The target is a bacterial transposase IS110-like N-terminal domain-containing protein.

Target sequence: MNYTQNEKIEQVTDSTMVVGVDIGSQIHYARAFDNRGRELTKRIFSFHNDLEGFNSFNLWAETLKTENKKTAVLIGCEPTGHYWFAFVKYVNDHQKRLVMVNPFSVKKIKELDDNSPKKTDSKDPKTIAKLVVDGRYSIPYMPEGIYAEIRDLVYSREPIWII

Starting nanobody, numbered sequentially along the chain: QVQLQESGGGLVQAGGSLRLSCAASGSTDGIYIMGWYRQAPGKEREFVAAITDGLKPGYADSVKGRFTISRDNAKNTVYLQMNSLKPEDTAVYYCAVLREGPRYTSYWGQGTQVTVSS

In silico complex, binder last:
Amino acid sequence: MNYTQNEKIEQVTDSTMVVGVDIGSQIHYARAFDNRGRELTKRIFSFHNDLEGFNSFNLWAETLKTENKKTAVLIGCEPTGHYWFAFVKYVNDHQKRLVMVNPFSVKKIKELDDNSPKKTDSKDPKTIAKLVVDGRYSIPYMPEGIYAEIRDLVYSREPIWII
Amino acid sequence: QVQLQESGGGLVQAGGSLRLSCAASGSTDGIYIMGWYRQAPGKEREFVAAITDGLKPGYADSVKGRFTISRDNAKNTVYLQMNSLKPEDTAVYYCAVLREGPRYTSYWGQGTQVTVSS
């Protein structure tokens, strides 16, 4: 899937809800935006890195999409360690589109925006969504070995379905 | 914390209607979203409809125009009016609630069976 920069920008239409997701080890954070980068979220949404949390995210996202008269959801996240793999699988299984933003780009944007830096790095869905709106993202590469690692991590810890 | 009681499921002929209800009790302050998922035999649980505390509904494409979700905030109760039912709508319907707190927490009902015969 070799998209040009223009094709990436064109994926975000006025019918698209862009969701920036900040990946954590136990908790993820999300905010929703339109194609012009205007926030649609009354408040930041947080959800656990487990099936119950992912179902909560889907309930939230579908409701906001329809409430704001959108027809598509485009989810952006920063690949941080392996904690996002279960979420990506869930999103794909539920027919939502997820794209990745480069961690270096996130860091550079935060440095430009923050002349007086505040150290609240765990809540950066807005920066991720800005990169997605600007077409600054890539399609996730998920080789089969990564799925095996996800299975191993799940079995070596309590499975995310035991809640 | 939050307990959910679904009702209104049953057997209905294709083209018929059913109305599902789900009442939330317990720690009901901060209920933001109430909605419905369903799970057909051999399939994964899927989103059907949801509504915010501002009474703004959302629907899956497969049910738009046939199902209507509504909510009574004073009673913490969500309703799903299901019209023009099809055999494909046969499933266990689960009530889902998203409550605000230090973190958002979801709560799920036990499910109510809807069976649409041809």

All structures and outcomes here come from computational prediction and assessment of the binding interface, not from measurement.

Round 1 makes two mutations in the binder, K56N in CDR2 and Y104E in CDR3, and the pair is predicted to impair binding. In the starting design, K56 lies against target E67, while Y104 rests on target R43 and F45. The variant cannot be placed reliably on the target, so its contacts are unknown. Glutamate might seem a good partner for an arginine, but both mutations shorten a contacting side chain, and lost packing may outweigh any attraction. The starting design remains the running best.

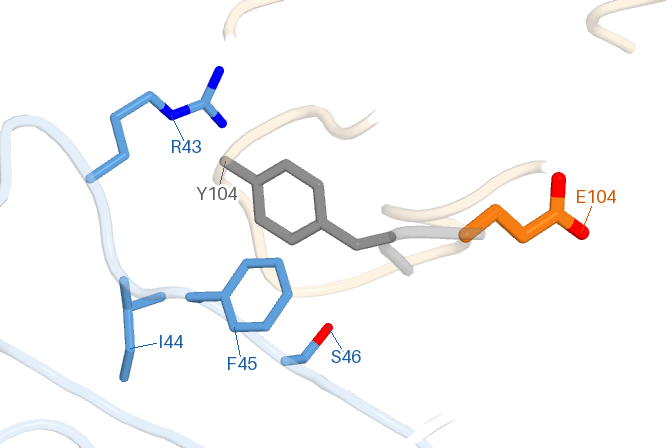
Binder Y104E near target R43, I44, F45 and S46, with the old side chain in gray, the new one in orange and target residues in blue. Dashes in these pictures mark polar contacts in a single prediction; the text counts only contacts that most of the models share.

Round 2 tries G35M in CDR1, and predicted affinity is lower. The glycine has no consistent contact with the target, yet with methionine there is no dependable model of the complex. A position can matter without touching the target: a long side chain here may crowd the binder residues around it. The mutation is dropped.

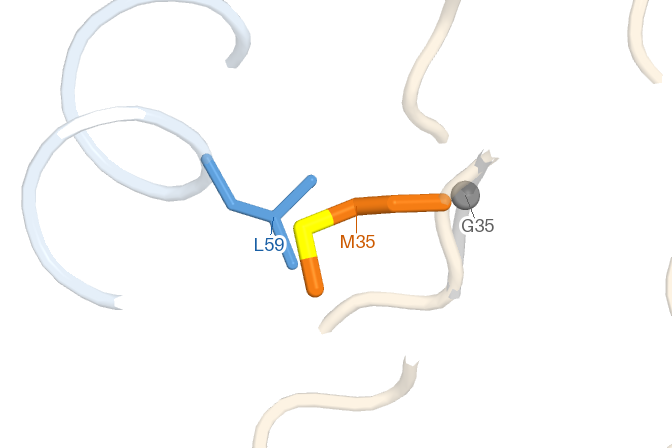
Binder G35M beside target L59, with the variant overlaid on the earlier design's pose.

In round 3, S106T in CDR3 is predicted to be helpful. Serine hydrogen-bonds to S56 in the target's helix. Threonine keeps that bond and also packs against S56, while binder W108 gains a contact with target E52. The likely benefit is the extra methyl group, which adds packing surface without giving up the hydroxyl. This design becomes the running best.

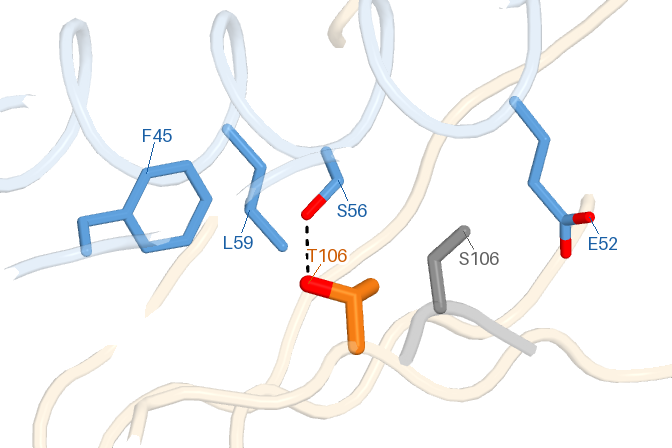
Binder S106T among target F45, E52, S56 and L59.

Round 4 combines G58D in CDR2 with Y104L, and predicted affinity is much lower. Binder G58 only grazes target T66, whereas Y104 lies on target R43 and F45. No trustworthy pose emerges after the change. Aspartate may put bulk and charge where there is little room, or leucine may stand in poorly for a flat ring. The two effects cannot be separated, and neither mutation is kept.

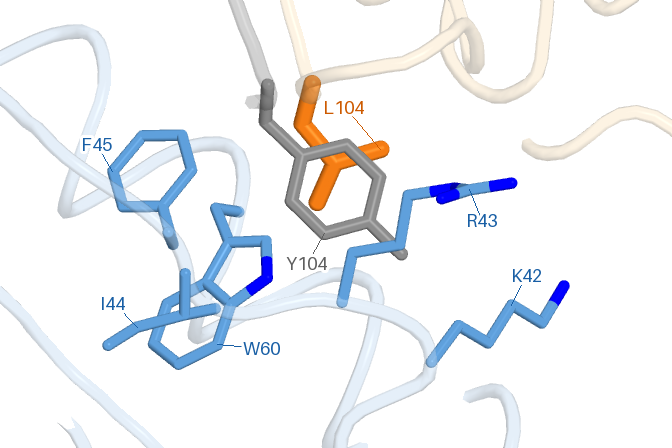
Binder Y104L with target K42, R43, I44, F45 and W60.

Round 5 pairs A50I in CDR2 with G101A in CDR3, a change predicted to be very harmful. Binder A50 sits at the edge of contact with target L59 and T63, and the backbone of G101 hydrogen-bonds to target R43. The variant's placement is uncertain. Isoleucine could be too large for the space beside the helix, and alanine could disfavor a loop shape that glycine allows. Both small residues stay.

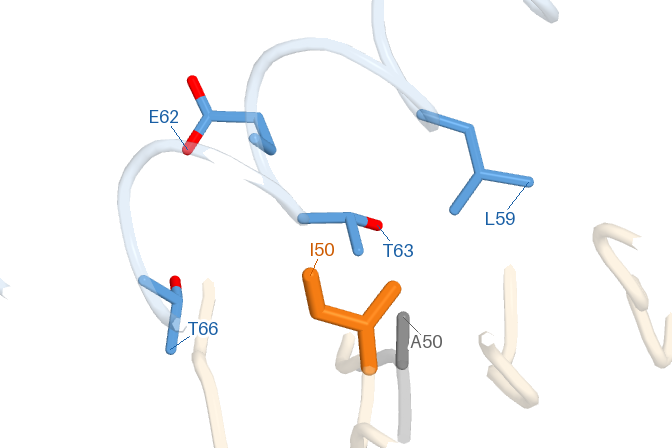
Binder A50I facing target L59, E62, T63 and T66.

T52V in CDR2 and Y104V, tried together in round 6, are predicted to impair binding severely. Binder T52 makes only light contact with target T63 and E67. Valine there removes a hydroxyl without adding reach, and at 104 it removes the ring that meets target R43 and F45. Either loss could matter, but there is no reliable complex to inspect. The running best is unchanged.

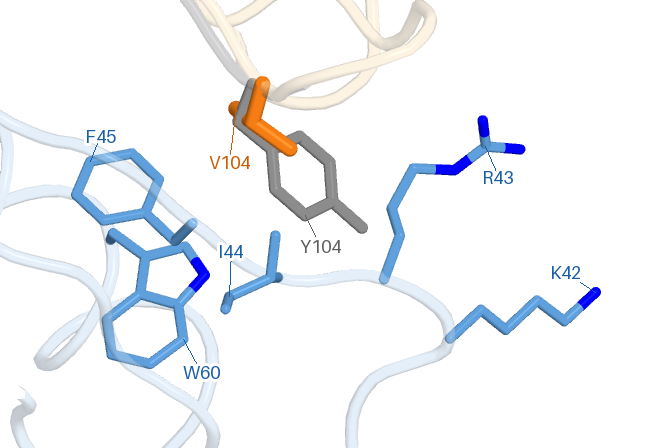
Binder Y104V alongside target K42, R43, I44, F45 and W60.

Round 7 introduces I33V in CDR1 and T106I, and predicted affinity falls sharply. Binder I33 packs against target L59 and T63, and T106 both touches and hydrogen-bonds to target S56. The new contacts cannot be modelled with confidence, but the chemistry suggests two costs: valine trims a carbon from a hydrophobic contact, and isoleucine has no hydroxyl to offer. The pair is discarded.

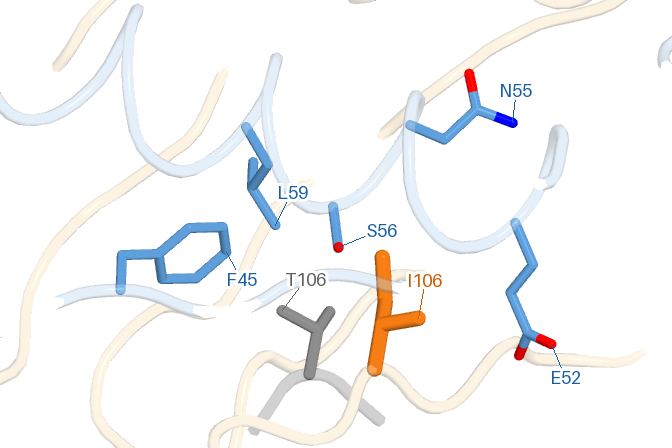
Binder T106I with target F45, E52, N55, S56 and L59.

In round 8, G58S with T106N is predicted to be strongly harmful. Serine adds a side chain close to target T66, while asparagine replaces the threonine that fits against target S56. With no settled pose, the cause is open. Asparagine can form hydrogen bonds, but its length and shape differ from threonine's, so being polar may not be enough. The binder keeps G58 and T106.

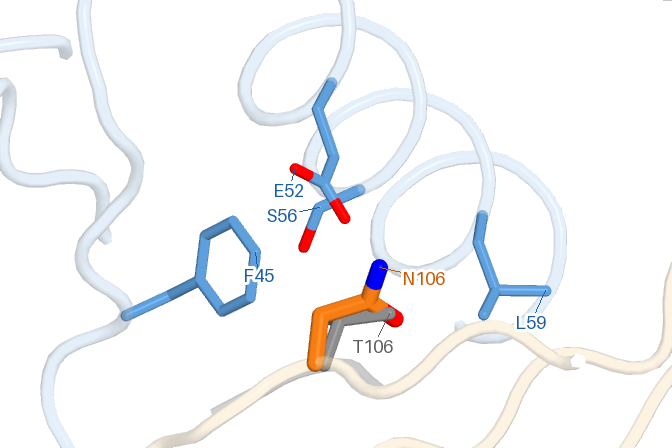
Binder T106N, superimposed on the earlier design's pose, near target F45, E52, S56 and L59.

Round 9 tests K56Q alone, which is predicted to impair binding. Lysine lies against target E67, whereas glutamine finds no lasting partner, and binder W108 also loses its contact with target E52. Because this is a single mutation, the effect belongs to position 56. A reasonable inference is that a long, positively charged side chain suits the acidic E67 better than a neutral amide does. Lysine is retained.

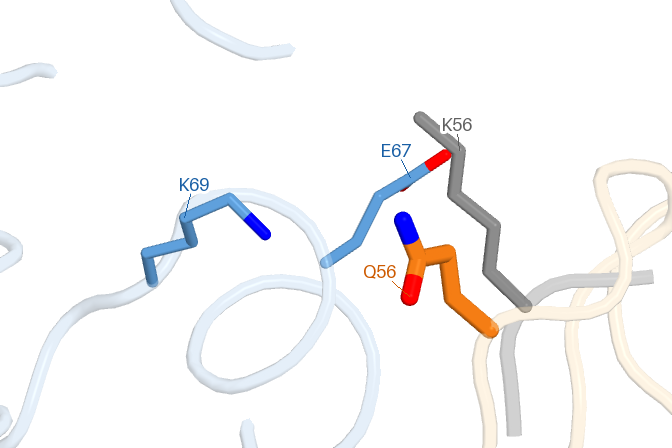
Binder K56Q near target E67 and K69.

Round 10 puts two phenylalanines into CDR3, L98F and Y104F, and predicted affinity is far lower. In the running best, L98 touches target F45 and W60, and Y104 touches target R43 and F45. Both mutations therefore alter residues that meet the same target ring, and together they may disturb the packing around it. The variant gives no credible pose to confirm this, and it is set aside.

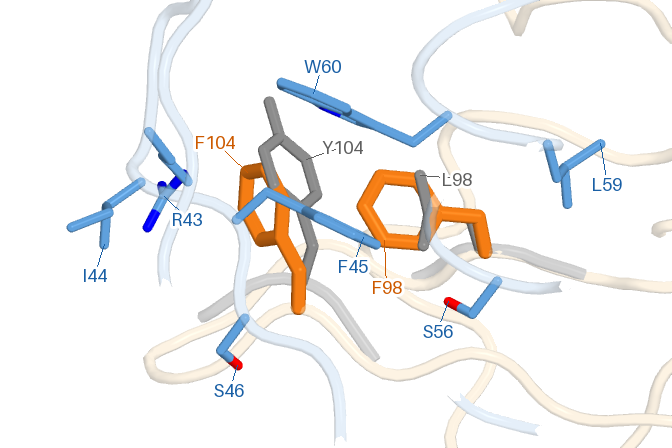
Binder L98F and Y104F, overlaid on the earlier design's pose, with target residues including R43, F45, S56 and W60.

Round 11 combines Y59M in CDR2 with Y104F, and the pair is predicted to improve binding. Binder Y59 has no stable contact, while M59 brushes target T66. F104 stays on target F45 but no longer meets R43. Elsewhere, binder R103 gains a hydrogen bond to target H48, and binder W108 leaves target E52. Neither mutation can take sole credit, but Y104F is evidently acceptable in this setting, which points to L98F or the combination as the trouble in round 10. Y59M and Y104F both join the running best.

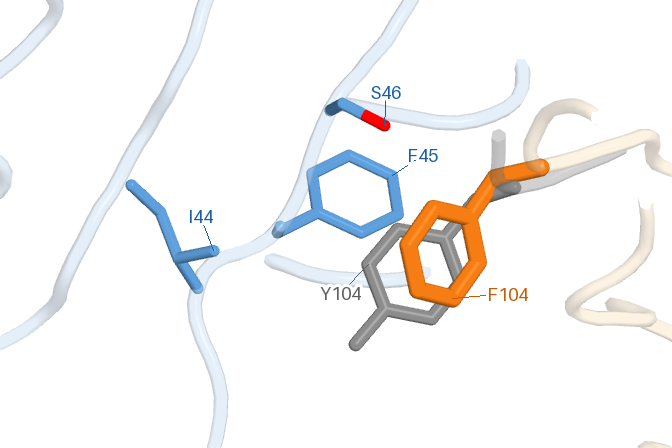
Binder Y104F beside target I44, F45 and S46, with the old binder overlaid on the new pose.

Round 12 makes T52F and K56R in CDR2, and predicted affinity is higher. Where threonine hardly reaches target T63 and E67, phenylalanine packs against both and against L64. Arginine keeps lysine's contact with target E67 and adds a salt bridge to it, consistent with the preference for positive charge inferred in round 9. Broader packing and charge pairing plausibly both help at this end of the helix, though their shares are unknown. Both are carried forward.

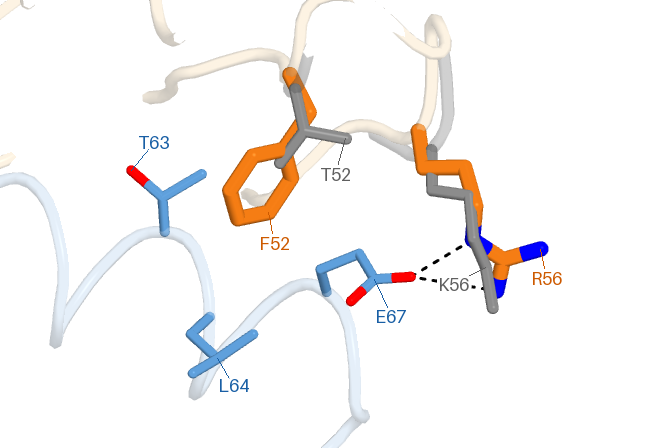
Binder T52F and K56R with target T63, L64 and E67.

In round 13, Y32S in CDR1 together with G58H is predicted to be very harmful. Binder Y32 skims target W60, and G58 lies just within reach of target T63, T66 and E67. These light contacts do little to explain so large an effect, and the variant has no reliable placement. Histidine may crowd the helix, or losing the tyrosine ring may unsettle the binder's loops. Neither mutation is adopted.

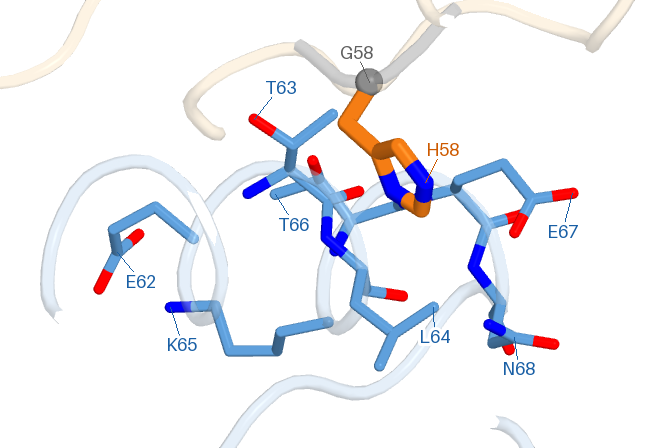
Binder G58H, placed on the earlier design's pose, beside target residues E62 through N68.

G54D in CDR2 and R103Y in CDR3 make up round 14 and are predicted to be helpful. Binder R103 touches and hydrogen-bonds to target H48. Tyrosine gives up that bond but spreads across target I27, S46, F47 and H48, and neighboring binder F104 gains a backbone-to-backbone hydrogen bond with target S46. At 54, glycine has no regular partner and aspartate just reaches target K42. The contacts suggest that a ring lying across the target's strands matters more, although it is not tested alone. The running best takes both mutations.

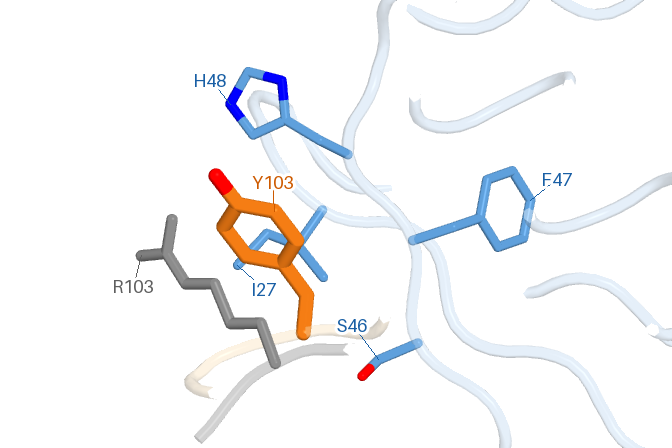
Binder R103Y with target I27, S46, F47 and H48.

Round 15 tries Y32E with the reversal F104Y, and predicted affinity drops. Binder Y32 now rests against target R43, and glutamate keeps that contact while adding a salt bridge. Y104 preserves the packing on target F45 and S46 and the backbone bond to S46, and binder L98 gains contact with target W60. These contacts do not explain the decline. One possibility is that the added polar groups cost more to strip of water than they repay. Y32 and F104 remain.

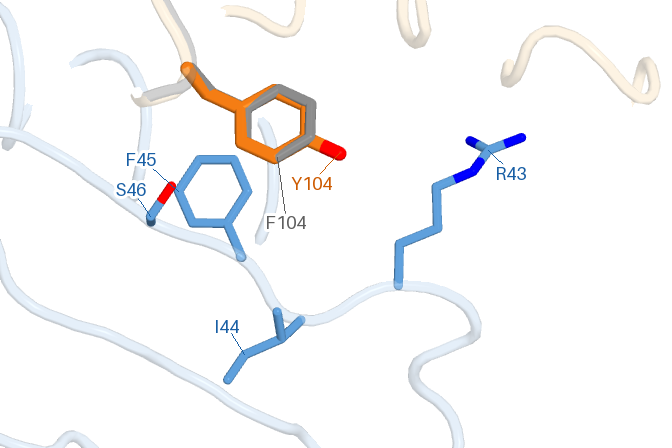
Binder F104Y next to target R43, I44, F45 and S46.

In round 16, L98Y is predicted to be harmless, with no clear gain either. Like leucine, tyrosine packs against target F45 and S56, and it adds a hydrogen bond to the backbone of target S46. Binder Y103 and T106 gain backbone hydrogen bonds with target H48 and E52, respectively. However, packing is lost between binder I33 and target T63, binder F47 and target L59, and binder F52 and target E67. The gains and losses appear to cancel, and leucine stays. A ring can thus fit at 98 in this design, so size alone is a doubtful explanation for round 10.

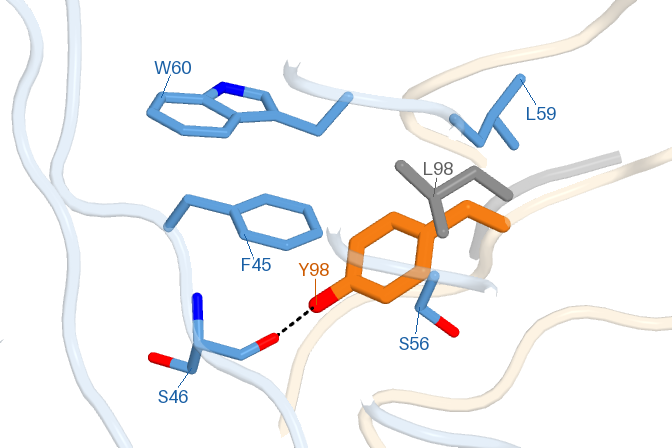
Binder L98Y among target F45, S46, S56, L59 and W60.

Round 17 brings I51F and G58P into CDR2, and they are predicted to impair binding greatly. Binder I51 has only a glancing contact with target T63, as G58 does with target T63, T66 and E67. No convincing complex is obtained. Proline restricts the backbone and phenylalanine adds bulk, so either might distort CDR2. The running best stands.

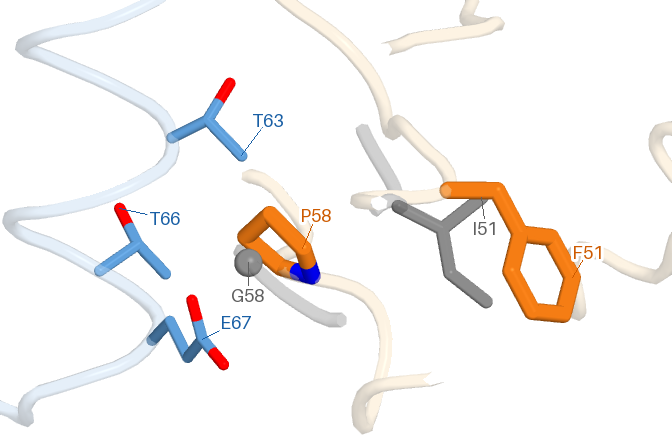
Binder G58P and I51F near target T63, T66 and E67.

With Y32F and M59R in round 18, predicted affinity is about the same. Binder Y32 lies against target R43, whereas F32 only grazes target W60. Methionine and arginine at 59 both make a backbone hydrogen bond to target T66, which may be why the side chain can change with little net effect. The pair is not carried forward.

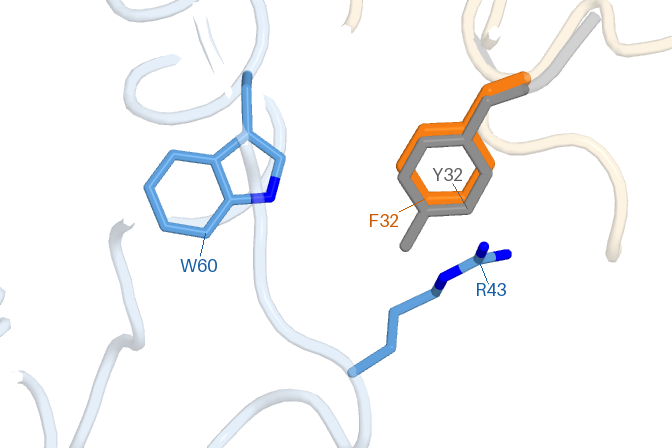
Binder Y32F with target R43 and W60.

The best design overall is the one from round 14, with much higher predicted affinity than the starting nanobody. It carries T52F, G54D, K56R, Y59M, R103Y, Y104F and S106T.

Final sequence: QVQLQESGGGLVQAGGSLRLSCAASGSTDGIYIMGWYRQAPGKEREFVAAIFDDLRPGMADSVKGRFTISRDNAKNTVYLQMNSLKPEDTAVYYCAVLREGPYFTTYWGQGTQVTVSS

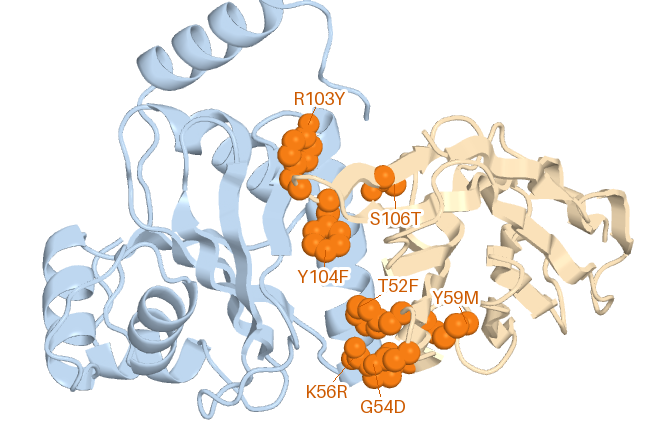
The whole final complex, with the target in pale blue, the binder in pale orange and side chains that differ from the start as orange spheres.

The predictions favor a binder that covers both the target's strands around F45 to H48 and its helix from E52 to E67. On the strands, they favor aromatic residues in CDR3: tyrosine at 103 across target I27, S46, F47 and H48, and phenylalanine at 104 on target F45, with its backbone bonded to S46. Leucine or tyrosine at binder 98 spans target F45 and S56. Nearby, target R43 packs against binder Y32 and forms a salt bridge with binder E100.

Along the helix, the favored residues are threonine at binder 106, offering a hydroxyl to target S56, phenylalanine at 52, covering target T63, L64 and E67, and a positive side chain at 56, where arginine pairs with target E67. Between them, binder I33, A50 and the framework residues Y37 and F47 supply mostly hydrophobic packing around target L59 and T63, with Y37 also hydrogen-bonding to target N58.

The predictions disfavor methionine at binder 35 and a neutral amide at 56. Every variant that replaces G58, removes the ring at 104 or removes the hydroxyl at 106 also has lower predicted affinity, as does the one that enlarges A50 and G101, although each of these changes comes with a second mutation. The safer course in these models is to keep the small residues small and to extend packing where the binder already meets the target, without assuming that an extra salt bridge or hydrogen bond will help.